Biochemist: The target is a PqqD family protein from Kineococcus.

Target sequence: MSEAQQVAVRSEELAWNEVDDQIVVLDTTTSTYHAVSGAGVALWPLLVAGTTRADLLEALRRTYDIPGDRAEADLDAFLADCGPLLRTA

Starting nanobody sequence: EVQLVESGGGLVQPGRSLTLSCAASGFDVDLRSVGWYRQAPGKQRELVAAISIDMISYADSVKGRFTISRDNAKNSIYLQMNSLRPEDTALYYCAAGFLASPPEYWGQGTQVTVSS

Backbone model:
């Protein structure tokens, strides 16, 4: 399988808790703080475990209220915003 | 074409507050990551705060003191800076693009100077 299909956060370098329906993330390597909300909360456990784009998309489609093919665009935008938190591959 | 215009910088005493504004045109501020970066003399440009659909990010050094927000009707983002310290002195830039790579679009910058 292509390494480009594996998507995971750098969990060993991050600390997080769920607070008020958000995931609050501290990134100790970049000294940054992030508040993840909305659909990102549903995706976070998958990203911690390590997953594929296909699995992330399926999770969005199952929990997503927005109709049609919008799920792919929203996933791509979320992953781009998560870039600093993701493992490089 | 994309334009980002910052305003609100100035000289303030330590402990005081400032609000920076950034008016965007040529794209919608609610579609992609937008935010504020700063560069002090002799230092690298660093992220201060960013906001996207599902994420808000802050540098640890400003957490609890600075708040980013956006106003989709005015297509603008703001940075509320409270409890300013001398080390916050920098040229502050509005920027747009993905967080994983250098932002694609930058404003001209607005100077914030915190000094007694």
């Amino acid at each position: 399988m292509s390494e480009a299909q594996q998507v995971a956060v750098r969990s060993e370098e991050l600390a997080w808790n769920e607070v008020d329906d958000q995931i609050v993330v501290l990134d100790t390597t970049t000294s940054t703080y992030h508040a993840v909300s909305g659909a990102g909360v549903a995706l976070w456990p998958l990203l911690v475990a390590g997953t594929t784009r296909a699995d992330l998309l399926e999770a969005l489609r199952r929990t997503y209220d927005i109709p049609g093919d919008r799920a792919e665009a929203d996933l791509d935008a979320f992953l781009a915003d998560c870039g600093p938190l993701l493992r490089t591959a | 074409e994309v334009q980002l215009v910052e305003s609100g910088g100035g000289l303030v005493q330590p402990g005081r507050s400032l609000t920076l504004s950034c008016a965007a045109s040529g794209f919608d501020v609610d579609l992609r990551s937008v935010g504020w970066y700063r560069q002090a003399p002799g230092k690298q440009r660093e992220l201060v705060a960013a906001i996207s659909i599902d994420m808000i990010s802050y540098a640890d050094s400003v957490k609890g003191r600075f708040t980013i927000s956006r106003d989709n009707a005015k297509n603008s983002i703001y940075l509320q800076m409270n409890s300013l310290r001398p080390e916050d002195t920098a040229l502050y830039y509005c920027a747009a693009g993905f967080l994983a790579s250098p932002p694609e679009y930058w404003g001209q910058g607005t100077q914030v100077t915190v000094s007694s």

All structures and binding outcomes here are computed predictions, not measurements.

What do the binder substitutions I53R and F98S do?

Structural biologist: I53 in CDR2 only grazes the target's S37, while F98 in CDR3 rests against its A80. The candidate is more likely to bind, by the model, and becomes the template for further substitutions. R53 forms a salt bridge with target D74, which may outweigh the loss of packing at binder positions 98 and 100, though neither substitution is tested alone.

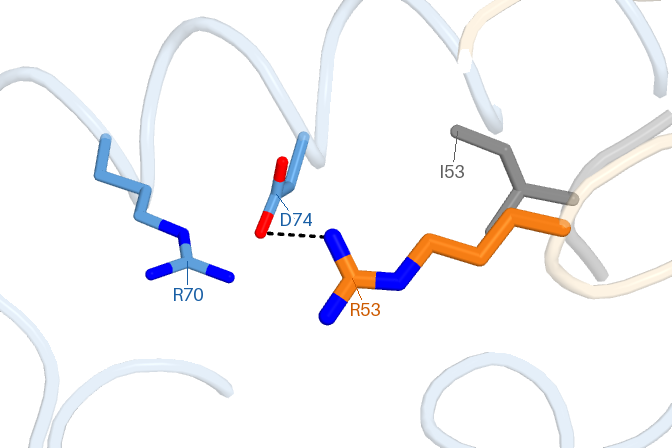
I53R near target R70 and D74, with the old side chain gray, the new one orange and target residues blue. These views use one predicted model apiece and draw its polar contacts as dashes; the discussion ignores those that don't recur across predictions.

Biochemist: What about R53F with D54V?

Structural biologist: R53 holds that salt bridge, and D54 lies against target F78 while sharing a backbone hydrogen bond with target S37. The pair is predicted to be very harmful. No reliable pose emerges, but phenylalanine cannot form a salt bridge, which may contribute.

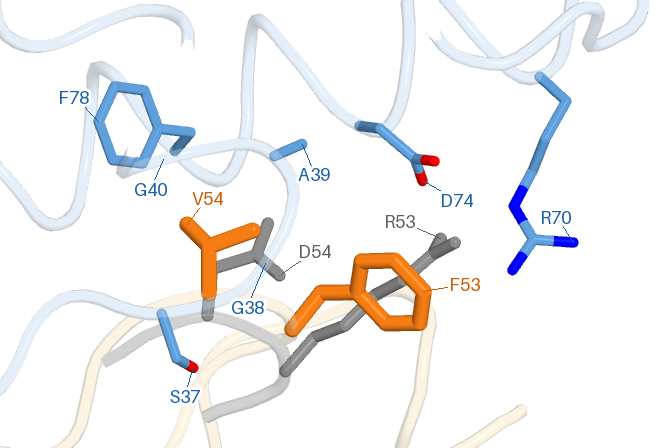
R53F and D54V, with target S37, D74 and F78.

Biochemist: And D54V with S57E?

Structural biologist: D54 contacts target S37 and F78, and binder S57 both hydrogen-bonds to and packs against target H34. By the model, this candidate is far less likely to bind. It has no dependable pose, so I can only infer that glutamate is too long or too charged for the serine's place.

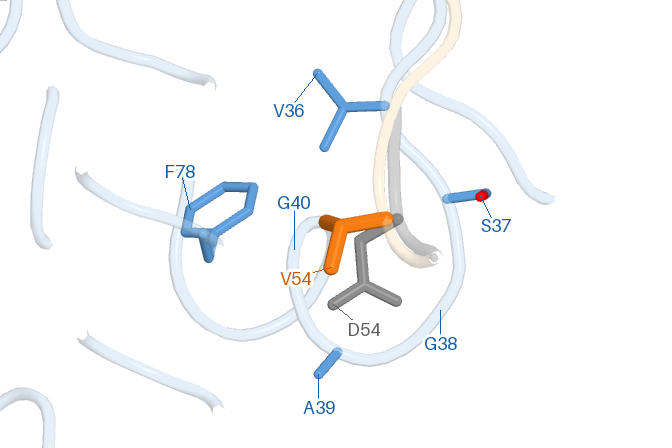
D54V laid onto the template's pose, near target S37 and F78.

Biochemist: Suppose D54V comes with I56T instead.

Structural biologist: I56, also in CDR2, pairs its backbone with that of A35 in a target strand. The combination is predicted to be harmful. Both positions keep their backbone bonds and V54 still meets target F78, so the contacts don't explain the decline.

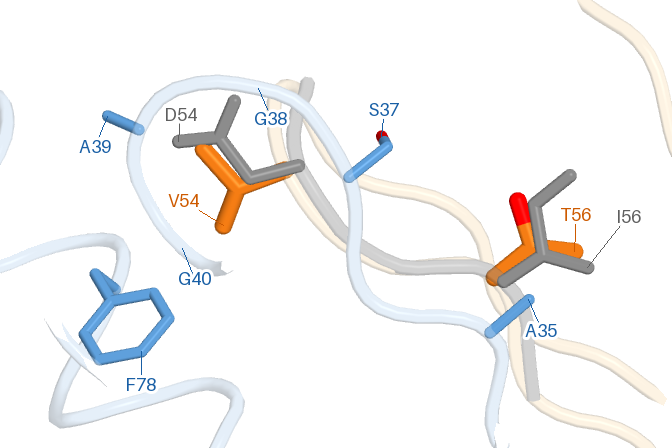
D54V and I56T beside target A35, S37 and F78.

Biochemist: How do I56M and A100F fare?

Structural biologist: I56 makes that bond to target A35, and A100 in CDR3 brushes target A80 and G83. Binding is much less likely, by the model. The binder cannot be placed with confidence; phenylalanine may crowd a spot that suits alanine, but methionine could also be responsible.

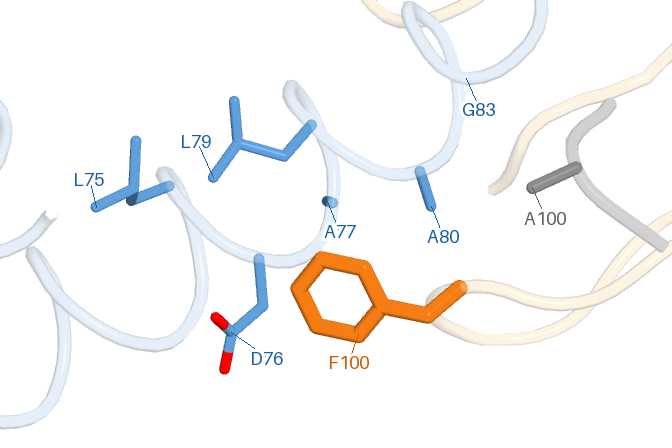
A100F on the template's pose, near target A80 and G83.

Biochemist: What happens with S57A and L99F?

Structural biologist: S57 hydrogen-bonds to target H34, while L99 in CDR3 lightly touches target A80, D81 and P84. These substitutions are predicted to be very harmful, and they give no trustworthy pose. Alanine lacks the serine hydroxyl, so losing the histidine bond is a plausible cause.

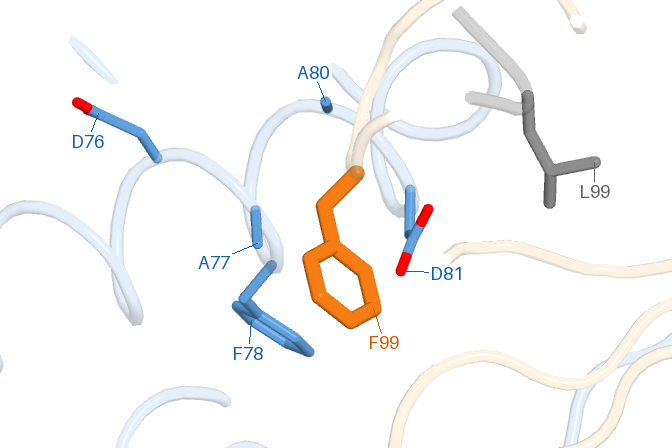
L99F on the template's pose, beside target A80 and D81.

Biochemist: And S98K with L99W, both in CDR3?

Structural biologist: Both old residues skim target A80, and L99 also reaches its D81 and P84. The model makes this candidate far less likely to bind. Two larger side chains may be hard to fit there, but without a credible pose that remains a guess.

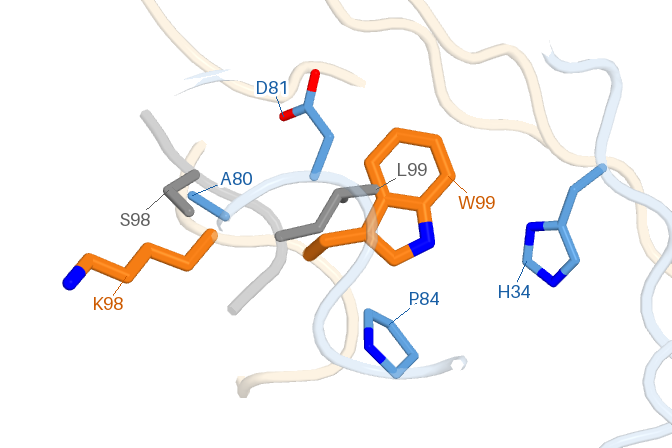
S98K and L99W, with target A80, D81 and P84.

Biochemist: What does S52D do alongside D54V?

Structural biologist: S52 in CDR2 hydrogen-bonds to target D81 and sits against it, near where D54 meets target F78. The predicted effect is very harmful. There is no settled pose, though an aspartate facing the target's D81 would be expected to repel it.

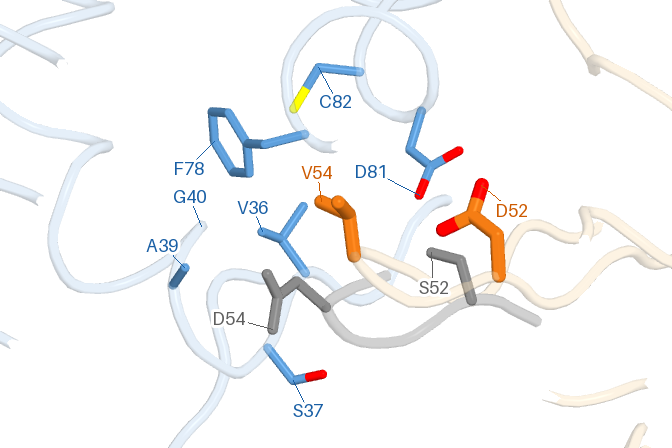
S52D and D54V near target S37, F78 and D81.

Biochemist: What about D54L with A59Y?

Structural biologist: D54 has its contacts with target S37 and F78, and A59 in CDR2 just reaches target S31, T32 and Y33. The pair is predicted to be harmless but no help, so the template stays. L54 keeps both contacts and Y59 rests on target S31, suggesting that position 54 can do without its charge.

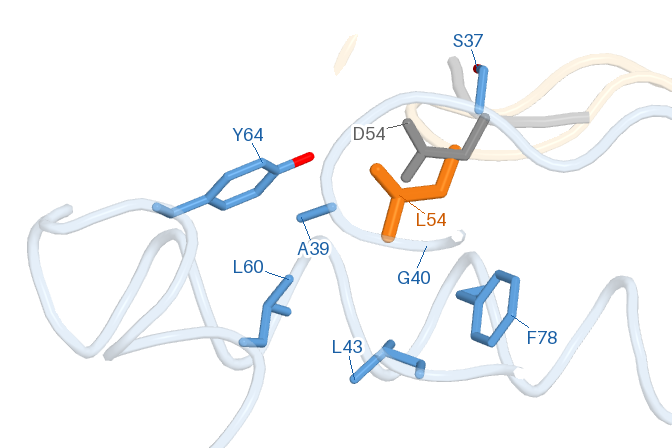
D54L among target residues including S37, L43 and F78.

Biochemist: And D54I with M55R?

Structural biologist: Next to D54, the binder's M55 nestles against target H34, D81 and C82. This candidate is much less likely to bind, by the model. Its placement is uncertain, but a charged arginine may be poorly suited to the space that methionine fills.

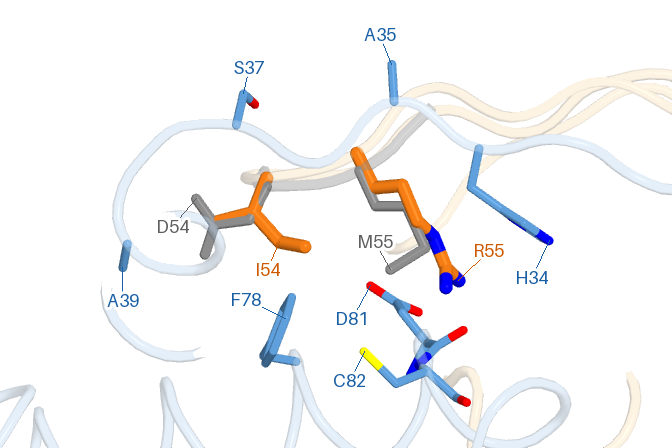
D54I and M55R on the template's pose, with target H34, F78 and C82.

Biochemist: How about S52H and R53Y?

Structural biologist: S52 and R53 engage the target's acidic D81 and D74, respectively. Replacing them this way is predicted to be very harmful. No convincing pose results; tyrosine gives up the positive charge, and histidine may be too bulky where serine fits.

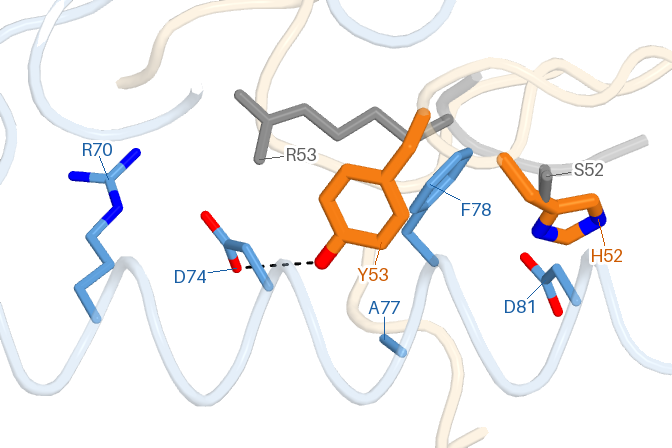
S52H and R53Y, with target D74, F78 and D81.

Biochemist: What do Y58R and S98R do together?

Structural biologist: Y58 in CDR2 packs against target Y33 and bonds to its backbone, while S98 grazes target A80. By the model, binding becomes less likely. R58 keeps the backbone bond but not the packing, and R98 finds no stable partner. Losing the aromatic contact may matter, even though binder D60 now leans on target Y33.

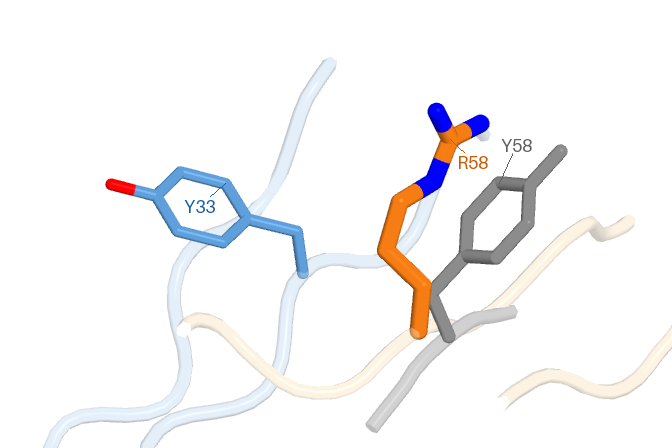
Y58R beside target Y33.

Biochemist: And I56Q with S57T?

Structural biologist: I56 and S57 run along the target strand at A35 and H34. The candidate is far less likely to bind, by the model. Both hydrogen bonds persist and T57 adds packing against target T32, but the pose shifts. Threonine's extra methyl may disturb the fit, though the contacts alone don't account for so large a drop.

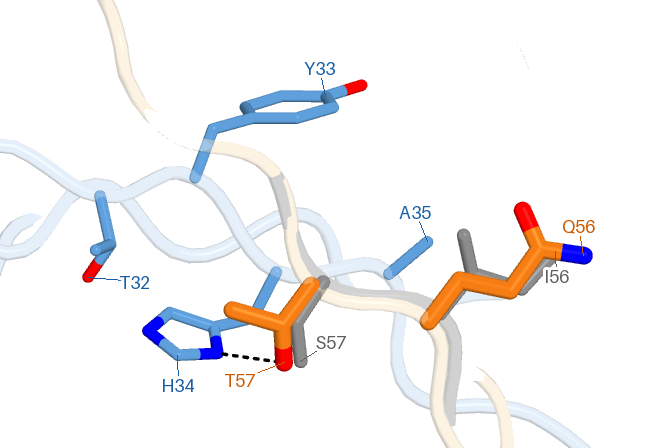
I56Q and S57T along target T32, Y33, H34 and A35.

Biochemist: What comes of S98Y with L99T?

Structural biologist: S98 and L99 make only glancing contacts around target A80. The change is predicted to be neutral, and the template is kept. Y98 and T99 also merely brush that alanine, so little seems gained or lost, and bulk at 98 can evidently be accommodated.

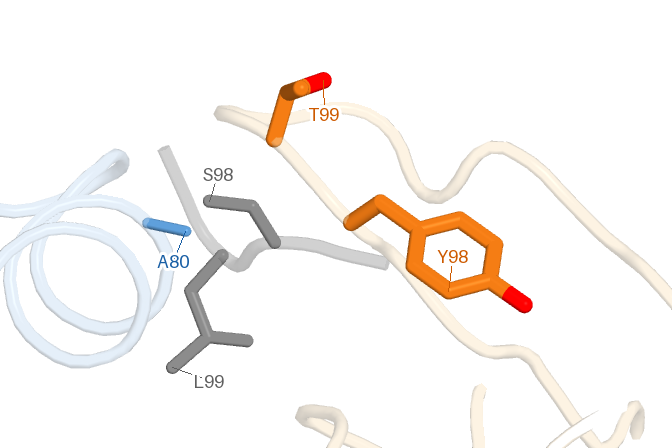
S98Y and L99T near target A80, with the old binder laid onto the new pose.

Biochemist: What about R53F with A100G?

Structural biologist: R53 pairs with target D74, and A100 skims target A80 and G83. The model finds this candidate much less likely to bind and gives it no reliable pose. Losing arginine's charge is again a suspect, and glycine may also loosen CDR3.

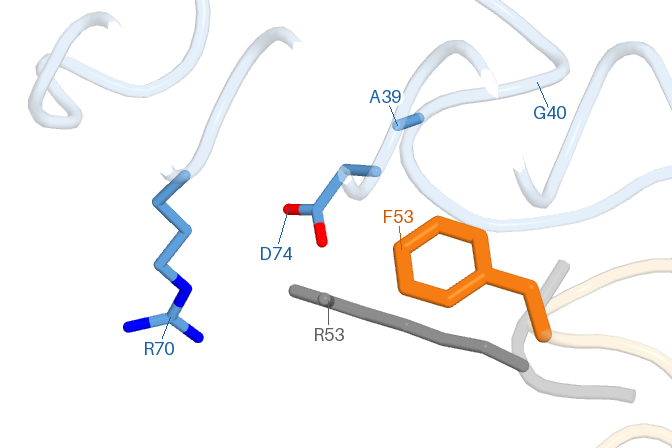
R53F on the template's pose, near target R70 and D74.

Biochemist: And D54V with M55V?

Structural biologist: D54 meets target S37 and F78, and M55 spans target H34, D81 and C82. Together the substitutions are predicted to be harmful. V54 adds packing against target D81, but V55 retains only C82, and the binder loses its S52 hydrogen bond and R53 salt bridge. Valine is probably too short to replace methionine here.

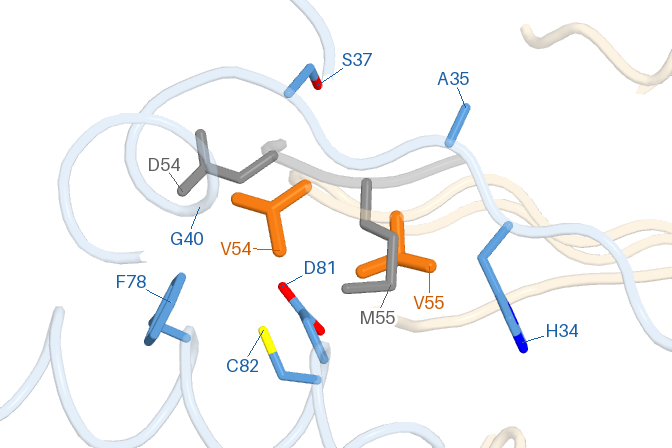
D54V and M55V, with target H34, F78, D81 and C82.

Biochemist: How does M55V do with L99F?

Structural biologist: M55 has that same packing, and L99 lies loosely by target A80, D81 and P84. Binding is far less likely, by the model. With no dependable pose I cannot divide the blame, although shortening residue 55 may again remove useful packing.

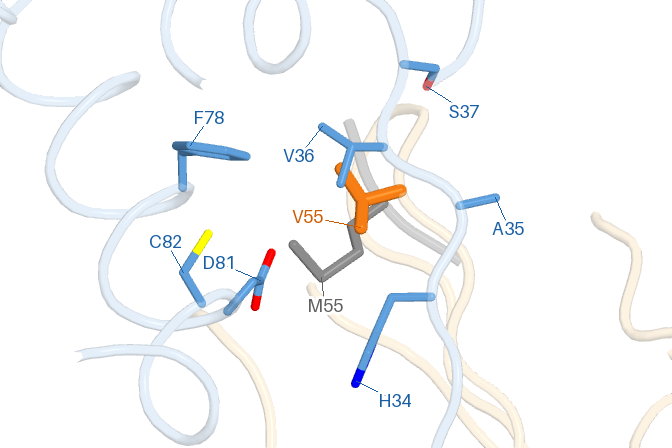
M55V on the template's pose, near target H34, D81 and C82.

Biochemist: What about D54V with L99Y?

Structural biologist: D54 contacts target S37 and F78, while L99 only brushes target A80, D81 and P84. This pair is predicted to be helpful, and the candidate becomes the template. Y99 packs against target D81 and P84, and V54 keeps the old contacts while adding D81.

Their neighbors adjust too. R53 moves its salt bridge from target D74 to D81, S52 now bonds to that residue's backbone, and M55 trades target D81 for P84. Since the other D54V candidates all do worse, tyrosine is a tempting explanation, but no variant isolates it.

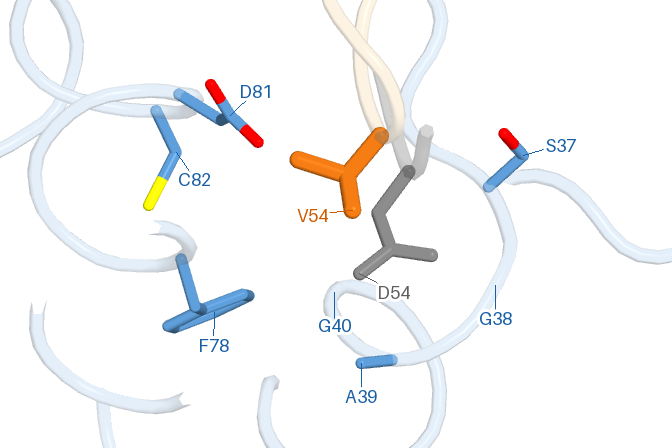
D54V beside target S37, F78 and D81.

Biochemist: And R53Y with Y58W on that template?

Structural biologist: R53 now pairs with target D81, and Y58 shares a backbone bond with target Y33. The candidate is less likely to bind, by the model. W58 keeps that bond and packs along target Y33, H34 and A35, while Y53 rests on target A77 and makes a backbone hydrogen bond with D81. The added packing may not repay the lost salt bridge and the contacts that binder V54 and M55 give up.

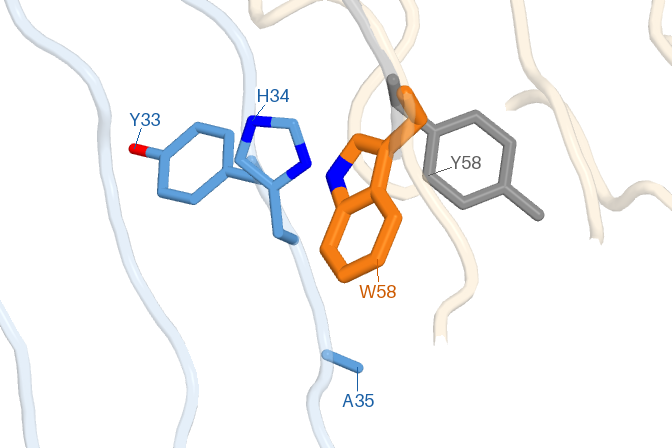
Y58W alongside target Y33, H34 and A35.

Biochemist: Which design comes out best overall?

Structural biologist: The one carrying I53R, D54V, F98S and L99Y. By the model, it is far more likely to bind than the starting nanobody, and its interface is predicted with moderate confidence.

Final sequence: EVQLVESGGGLVQPGRSLTLSCAASGFDVDLRSVGWYRQAPGKQRELVAAISRVMISYADSVKGRFTISRDNAKNSIYLQMNSLRPEDTALYYCAAGSYASPPEYWGQGTQVTVSS

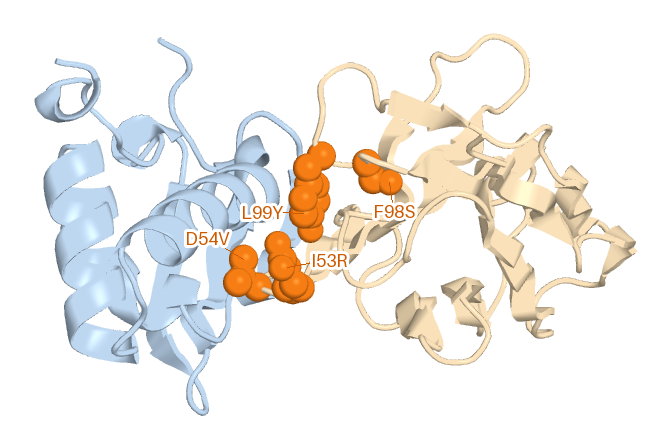
The whole final complex, with the target pale blue, the binder pale orange and side chains that differ from the start as orange spheres.

Biochemist: So what does this target want from a binder?

Structural biologist: The predictions favor an interface carried mainly by CDR2. Binder positions 54, 56 and 58, with framework residue 60, pair their backbones with target S37, A35, Y33 and S31, and framework K63 packs against target Y33.

On that scaffold they favor small hydrogen-bonding serines at 52 and 57, facing target D81 and H34, and arginine at 53 for the target's aspartates. Position 55 suits a long, nonpolar methionine, which reaches target H34, V36, C82, P84 and L85. Isoleucine at 56 and tyrosine at 58 are best kept, while 54 can be aspartate, leucine or valine, depending on its partners. In CDR3, tyrosine at 99 against target D81 and P84 is favored together with valine at 54.

The predictions argue against aromatic residues at 53, acidic or larger residues at 52 and 57, losing the hydroxyl at 57, valine or arginine at 55, and phenylalanine or tryptophan at 99. Because the substitutions all come in pairs, each single-position preference is an inference.